Designing a small binder for an aldehyde-activating protein

This site poses a problem of mixed chemistry. Exposed loop backbone needs hydrogen-bond partners, a modest nonpolar patch offers something to pack against, and charged side chains nearby are already comfortable in water. The target is an aldehyde-activating protein from a Rhodospirillaceae bacterium, and the binder is a helical protein of 94 residues. Every structure and every effect on binding described here comes from computation, not experiment.

Target sequence: MRIDGRCHCGNLGFALETALTWETLRPRECDCSFCRAHAARCVSDPQGRAAIFVADPDRLVRYRFGLRTAAFLLCGNCGVYIGAWAEEEQGGFATLNLRATAHRDRPGAATSYGHETAEGRRARRRKRWTPAELRLGAAPPDAPGTA

Starting binder: NRKLRRGIRIARRILRMLGEGNTDFDEIGKQVVQIIKLFLPNKELNRKLQKTYRLVMDSESDPSLVAEAKRVAREALRLLQHDEATGHDHDHNN

The two are predicted to dock like this:
Amino acid sequence: MRIDGRCHCGNLGFALETALTWETLRPRECDCSFCRAHAARCVSDPQGRAAIFVADPDRLVRYRFGLRTAAFLLCGNCGVYIGAWAEEEQGGFATLNLRATAHRDRPGAATSYGHETAEGRRARRRKRWTPAELRLGAAPPDAPGTA
Amino acid sequence: NRKLRRGIRIARRILRMLGEGNTDFDEIGKQVVQIIKLFLPNKELNRKLQKTYRLVMDSESDPSLVAEAKRVAREALRLLQHDEATGHDHDHNN
């Protein structure tokens, strides 16, 4: 299955490839104030693959807060939150916001991460987030059904 | 036939890891996805493997789910063994 996302103006996008069904992906709703403010529902697949496209890197916002272990990626033009990205020695990892996709209305399960240490959070993300590549200067490809 | 034999080997490895009390559920989940990728069009097998994956990944926070993960993984193995015994690869047509 391929899940395509983009911000409202098209500056940011992603493509997620996964062998998992929706029931198995189980979209997550983090209960932190940032994710609640965005009504975010994120998916990841550690056996999948994602590409994150940024047409104009000068309009990419990499927001960090709390433990500052990941960058929350927002479009600097239209304000849409597309997902979070972390880079480790072994590569980049992402969790992707369904609100930026045609699947924006799929239900998610409430989840809390507030109990984690910084290293515990990095370790979980290395194991559970999607291996991802951040492609600066590459526009999202044209795809049918992208919101 | 080689795909079916590979699927059976991986399914047996999953069941051995779970039966030995192995708690590396991320590695076990990796093994489940290898079979999922081999047999994507086989809807019955895929459904059981997806459920196996979910139960394995949830077992980290709820170890009581390991028993159900093993039961569903055995059901998947039986499907693979039946298909090998009959000389059938499942039709990929939808």

The binder's second helix faces the target's A19, Q47 and K127, while its third runs past the target's A19 to R26 stretch and R128. Each variant is built on the best design so far, called the reference, and compared with it. Substitutions always refer to the binder.

The first variant combines I36M, Y53F, R54K and D58Q. In the reference, I36 rests on the target's A19, Y53 on L20 and T24, and R54 on T24 and R26, with a hydrogen bond to the T24 backbone. D58 forms a salt bridge with the target's R26. Engineered into the reference, the set is predicted to loosen binding greatly. No reliable pose emerges. The substitutions look mild, but they remove a hydroxyl, a guanidinium group and a negative charge together.

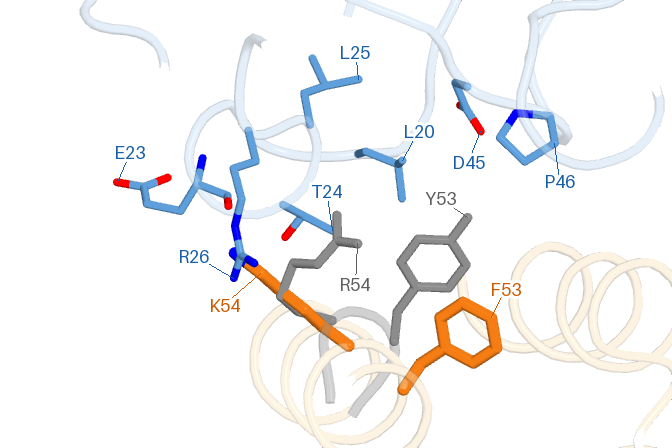
R54K and Y53F, laid onto the earlier pose near the target's L20, T24 and R26, with old side chains gray, new ones orange and target residues blue. Throughout, dashed lines are the polar contacts of just the one model drawn; the text goes by what most predictions agree on, which may be fewer bonds.

R54D and D58E change the two binder residues beside the target's R26. Applied to the reference, they strongly disfavor binding in the model, and the pose becomes uncertain. More acid near an arginine looks sensible, but aspartate may be too short to replace the contacts of R54 with the target's T24.

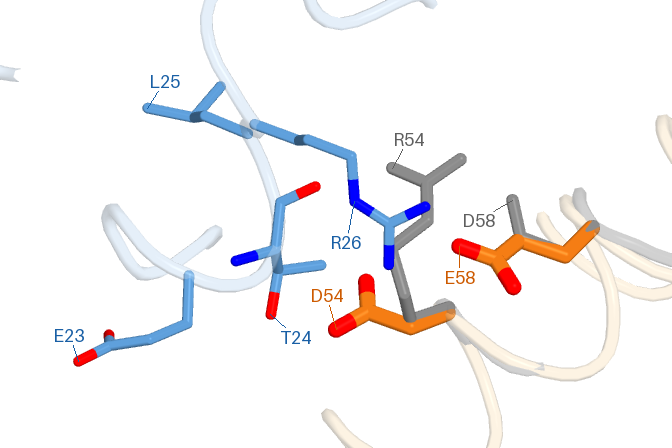
R54D and D58E, laid onto the earlier pose beside the target's E23, T24 and R26.

Next come V33N, Q50V, Y53L and M57Y. V33 touches the target's Q47, Y53 covers L20 and T24, and M57 lies against R128. Q50 hydrogen-bonds to the target's T24 and to the backbone of A19 and T21. The computed result is much weaker binding, without a dependable pose. A valine side chain cannot make those hydrogen bonds, which is one plausible cause.

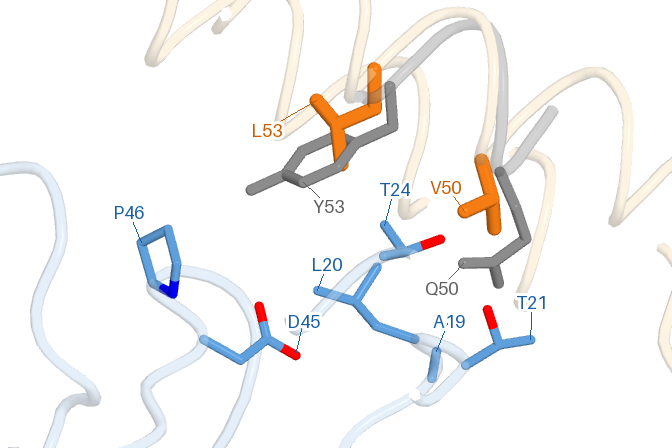
Q50V and Y53L, laid onto the earlier pose at the target's A19, L20, T21 and T24.

K30A trims a lysine lying on the target's Q47, while Y53R replaces the ring over L20 and T24. Together they are predicted to loosen binding severely. The binder has no clear placement, perhaps because a flexible, charged arginine is a poor cover for leucine.

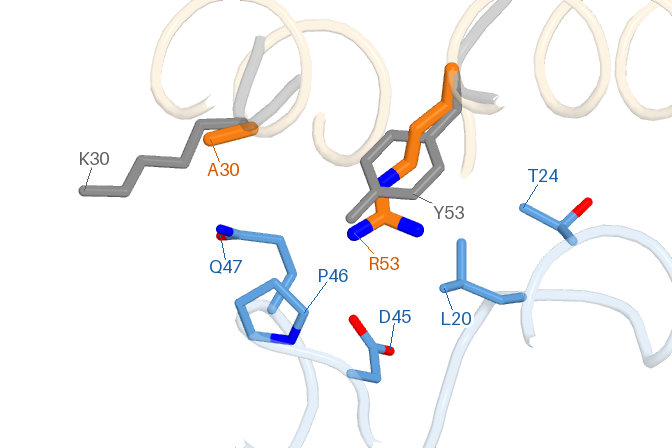
Y53R and K30A, laid onto the earlier pose near the target's L20, T24 and Q47.

Y53Q replaces the same ring, and D58F replaces the acid paired with the target's R26. The pair is expected to disfavor binding heavily. The pose is again unresolved, and either the lost aromatic surface or the lost charge could be responsible.

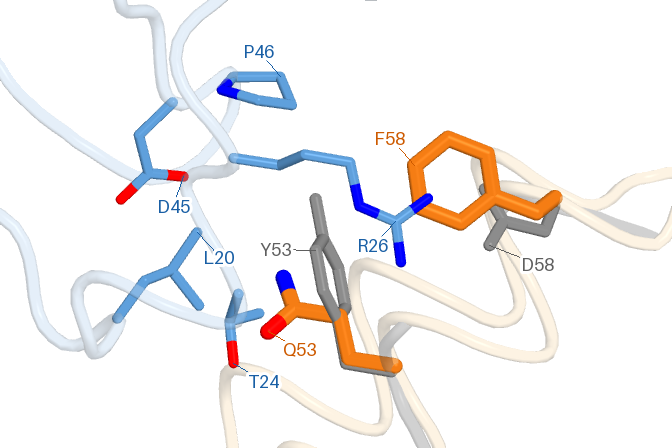
Y53Q and D58F, laid onto the earlier pose by the target's L20, T24 and R26.

Q50N shortens the amide that bonds to the target's A19, T21 and T24, and E60A removes the acid paired with R128. Computed binding is far weaker, with no trustworthy pose. Asparagine keeps the chemistry of glutamine but may lack the reach, although the missing salt bridge could also matter.

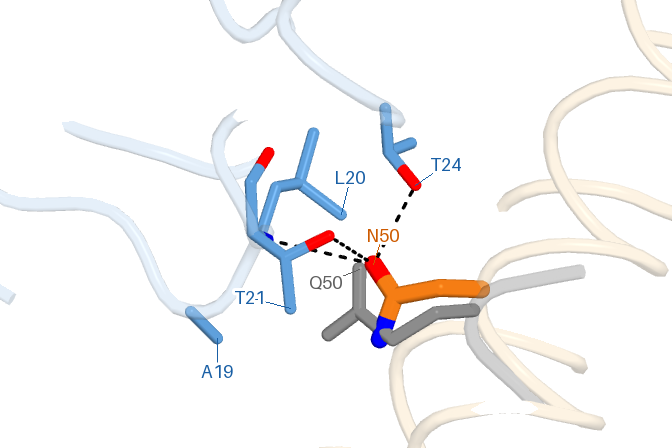
Q50N beside the target's A19, L20, T21 and T24.

I36A, R54K, D58L and E60D alter side chains that meet the target's A19, T24, R26 and R128. They are predicted to loosen binding sharply. No firm pose remains, possibly because packing and charge pairing are weakened at once.

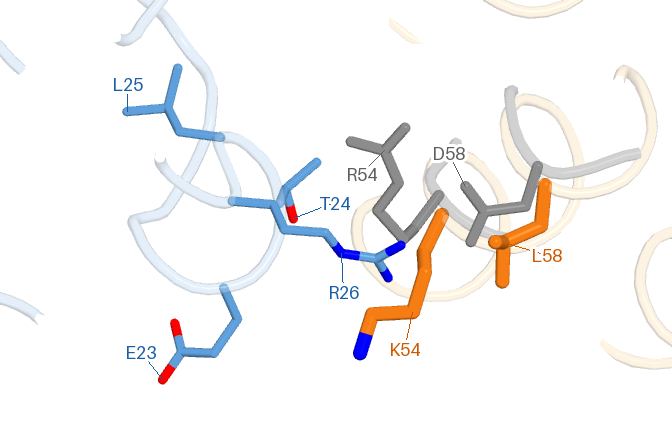
R54K and D58L, laid onto the earlier pose near the target's E23, T24 and R26.

F25Y changes a second-helix residue with no lasting target contact, and K30A again trims the lysine on the target's Q47. Applied to the reference, they favor binding in the model, and both are carried forward. Y25 still makes no steady contact and A30 only grazes Q47, so the contacts do not explain the gain. Since K30A is acceptable here, Y53R becomes the likelier cause of their earlier joint loss.

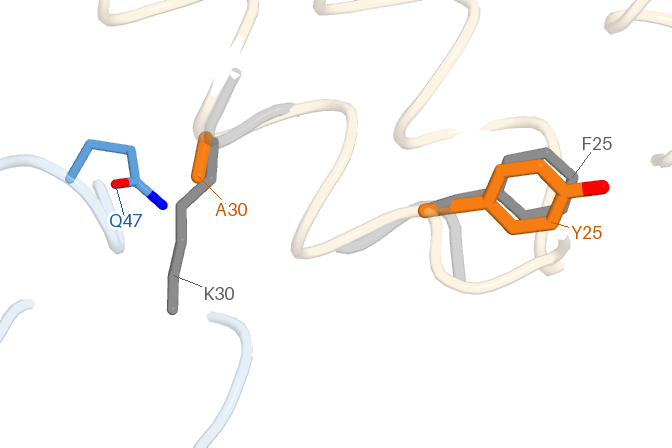
K30A and F25Y, with the target's Q47.

D26E and E60K follow. In the new reference, the binder's D26 forms salt bridges with the target's K127 and R128, and E60 also pairs with R128. The computation gives weaker binding. E26 packs on both basic residues but pairs only with R128, which K60 hardly reaches. Reversing a charge beside this positive patch probably contributes.

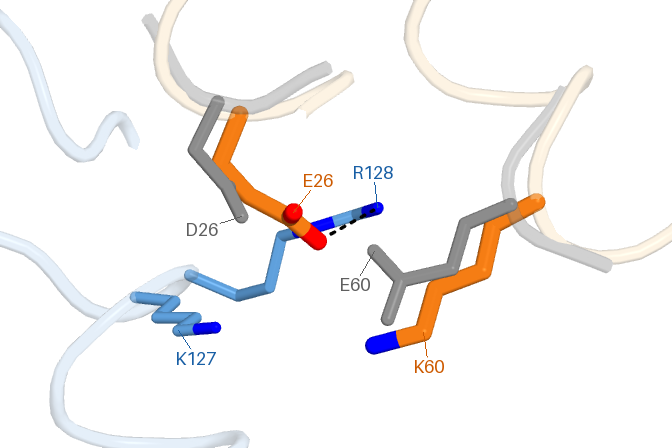
D26E and E60K near the target's K127 and R128.

D26Q neutralizes that same aspartate, while K70M changes a fourth-helix residue without steady target contact. The two are predicted to tighten binding, and this variant becomes the reference. Q26 packs on the target's K127 and hydrogen-bonds to its backbone, while M70 stays out of contact. Elsewhere, R54 gains a salt bridge with the target's E23 and a hydrogen bond to T24, as E60 loses its pairing with R128 and K37 a bond to the Q47 backbone. The benefit may come from this wider adjustment.

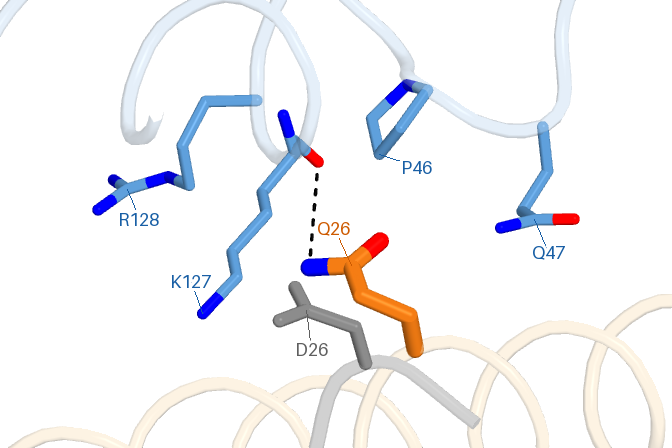
D26Q with the target's P46, Q47, K127 and R128.

Q26H and I36W put rings in place of side chains touching the target's K127 and A19. They strongly disfavor modelled binding, leaving no credible pose. Tryptophan may be too bulky here, or histidine may miss the backbone bond.

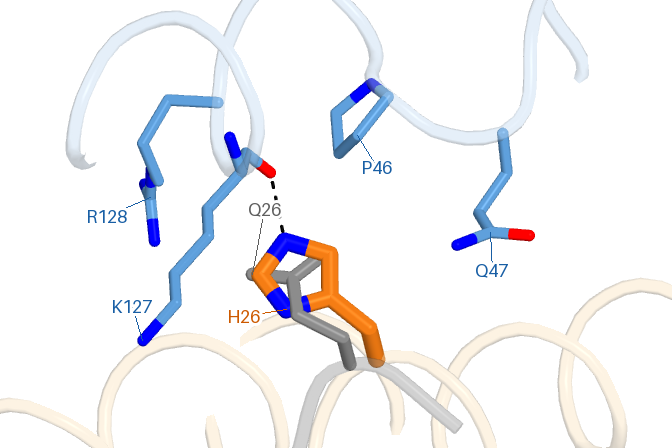
Q26H near the target's K127 and R128.

Q26D replaces the glutamine bonded to the target's K127 backbone, and E44R changes a third-helix residue with no regular target contact. Computed binding is weaker. D26 packs on K127 and pairs with R128. E60 switches from the target's K127 to R128, K37 regains its bond to Q47, and R54 loses its hydrogen bond to T24. These exchanges offer no single explanation.

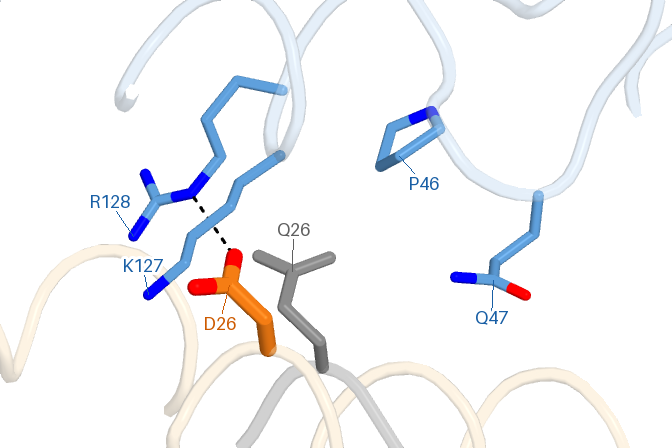
Q26D near the target's K127 and R128.

Another variant joins Q26D with N1S, V33Y and S61P. Q26 bonds to the target's K127 backbone and V33 touches Q47, while N1 and S61 are loop residues without steady contact. The set is predicted to tighten binding, and all four are kept. Y33 spreads across the target's A19, L20, D45 and Q47, hydrogen-bonding to D45 and the A19 backbone. L40 takes over from K37 in packing on A19, and R54 moves away from the like-charged target R26. D26 simply packs on K127, and S1 and P61 make no steady contact. The tyrosine, which bridges two target loops, is the likeliest contributor, though it is not tested alone.

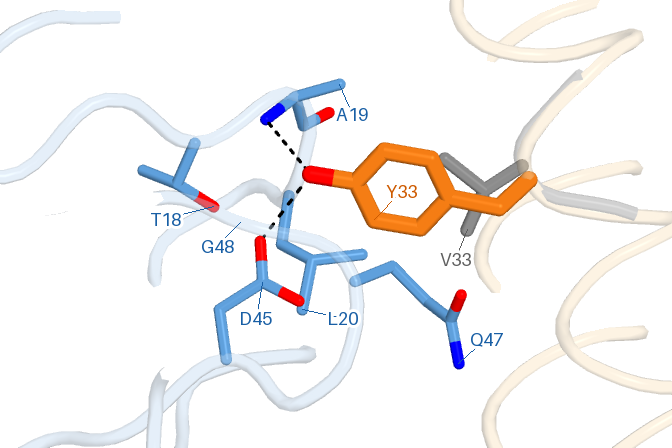
V33Y among the target's A19, L20, D45 and Q47.

K37P, Q50R, Y53K and E60N are applied next. K37 now only brushes the target's A19 and E60 has no steady partner, whereas Q50 and Y53 still hold the A19 to T24 stretch. The set is expected to disfavor binding greatly, and no convincing pose appears. Proline may distort the second helix, and two long cations seem poor replacements for the amide and ring.

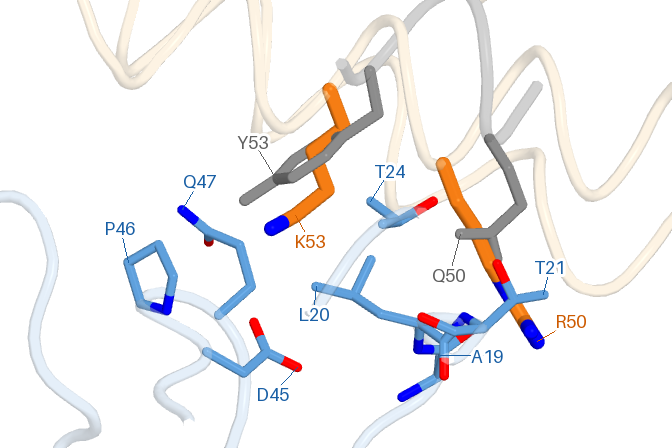
Q50R and Y53K, laid onto the earlier pose at the target's A19, L20, T21 and T24.

Y33A removes the ring bridging the target's loops, and D58R reverses the charge paired with the target's R26. Computed binding is much weaker. A33 touches only Q47, and R58 sits near the positive R26. New contacts appear, including a salt bridge from the binder's D24 to the target's K127, but M57 loses its backbone hydrogen bond to R128. Lost packing and charge repulsion probably both count.

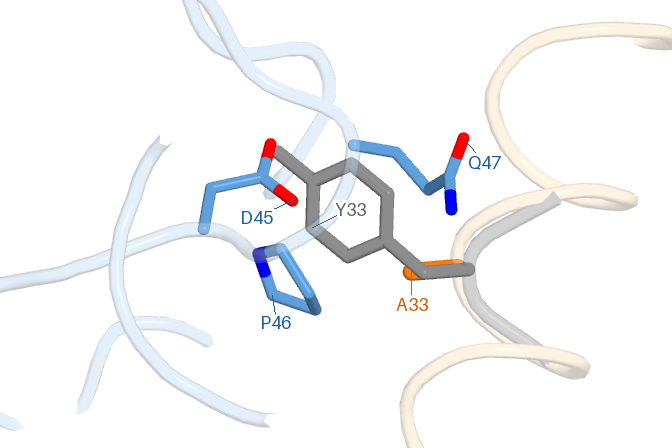
Y33A near the target's D45, P46 and Q47, with the old binder laid onto the new pose.

Y33W and Q50L replace two residues that hydrogen-bond to the target's A19 backbone. They are predicted to loosen binding drastically, and the pose is undetermined. Both offer nonpolar surface, but neither has the tyrosine hydroxyl or glutamine amide that this loop appears to prefer.

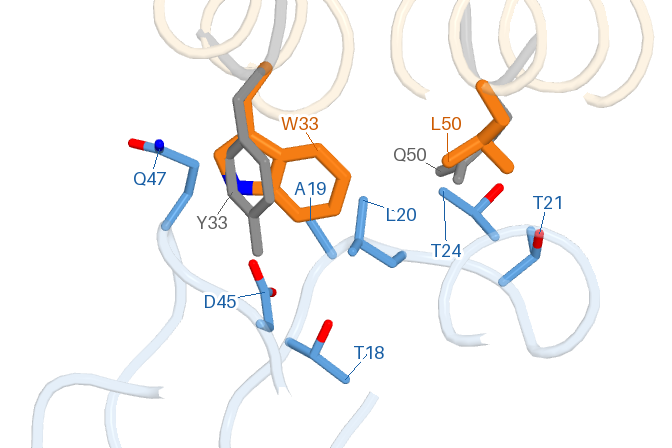
Y33W and Q50L, laid onto the earlier pose around the target's A19, T21 and D45.

K37N and L40V alter residues that respectively brush and pack on the target's A19. They come with R54Q and D58H, which replace the salt-bridge partners of the target's E23 and R26. The combination disfavors binding in the model. N37 still skims A19, V40 loses contact, Q54 keeps its packing and hydrogen bond on T24, and H58 only grazes R128. Losing both salt bridges and some packing is a plausible cause.

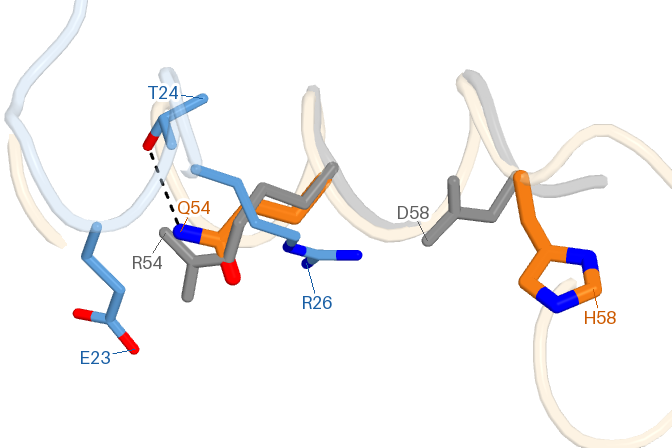
R54Q and D58H beside the target's E23, T24 and R26.

The best design overall is the variant that introduced V33Y. It differs from the start by N1S, F25Y, K30A, V33Y, S61P and K70M, with position 26 back at aspartate. Its modelled interface is confident, and its predicted binding is far better than that of the start.

Final binder: SRKLRRGIRIARRILRMLGEGNTDYDEIGAQVYQIIKLFLPNKELNRKLQKTYRLVMDSEPDPSLVAEAMRVAREALRLLQHDEATGHDHDHNN

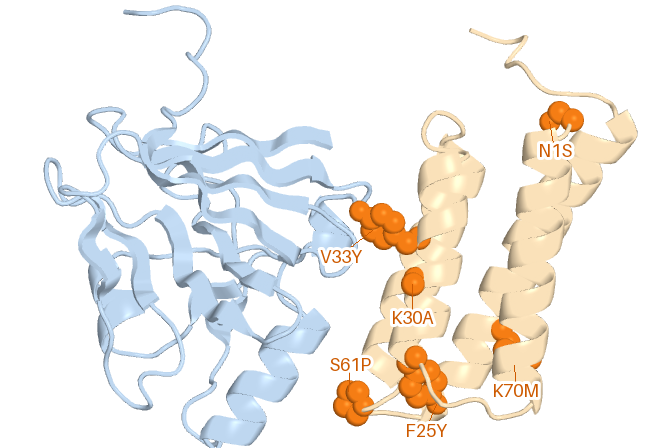
The final complex, with the target pale blue, the binder pale orange and the side chains that differ from the start as orange spheres.

The predictions favor a binder that covers the target's A19 and L20 while hydrogen-bonding to the backbone around them. That means tyrosine at binder position 33, reaching the target's A19 and D45, glutamine at 50 for A19, T21 and T24, and tyrosine at 53 over L20 and T24. The aliphatic I36 and L40 add packing on A19. Around this center, the predictions favor arginine at 54 for the target's E23 and aspartate at 58 for its R26, with M57 against R128. Position 26 accommodates aspartate or glutamine beside the target's K127, depending on the other substitutions.

They argue against replacing Q50 or Y53, even conservatively, against shrinking or enlarging the residues at 33 and 36, and against positive charge at 58 or 60, near the target's arginines. Because every variant carries several substitutions, each of these preferences remains an inference.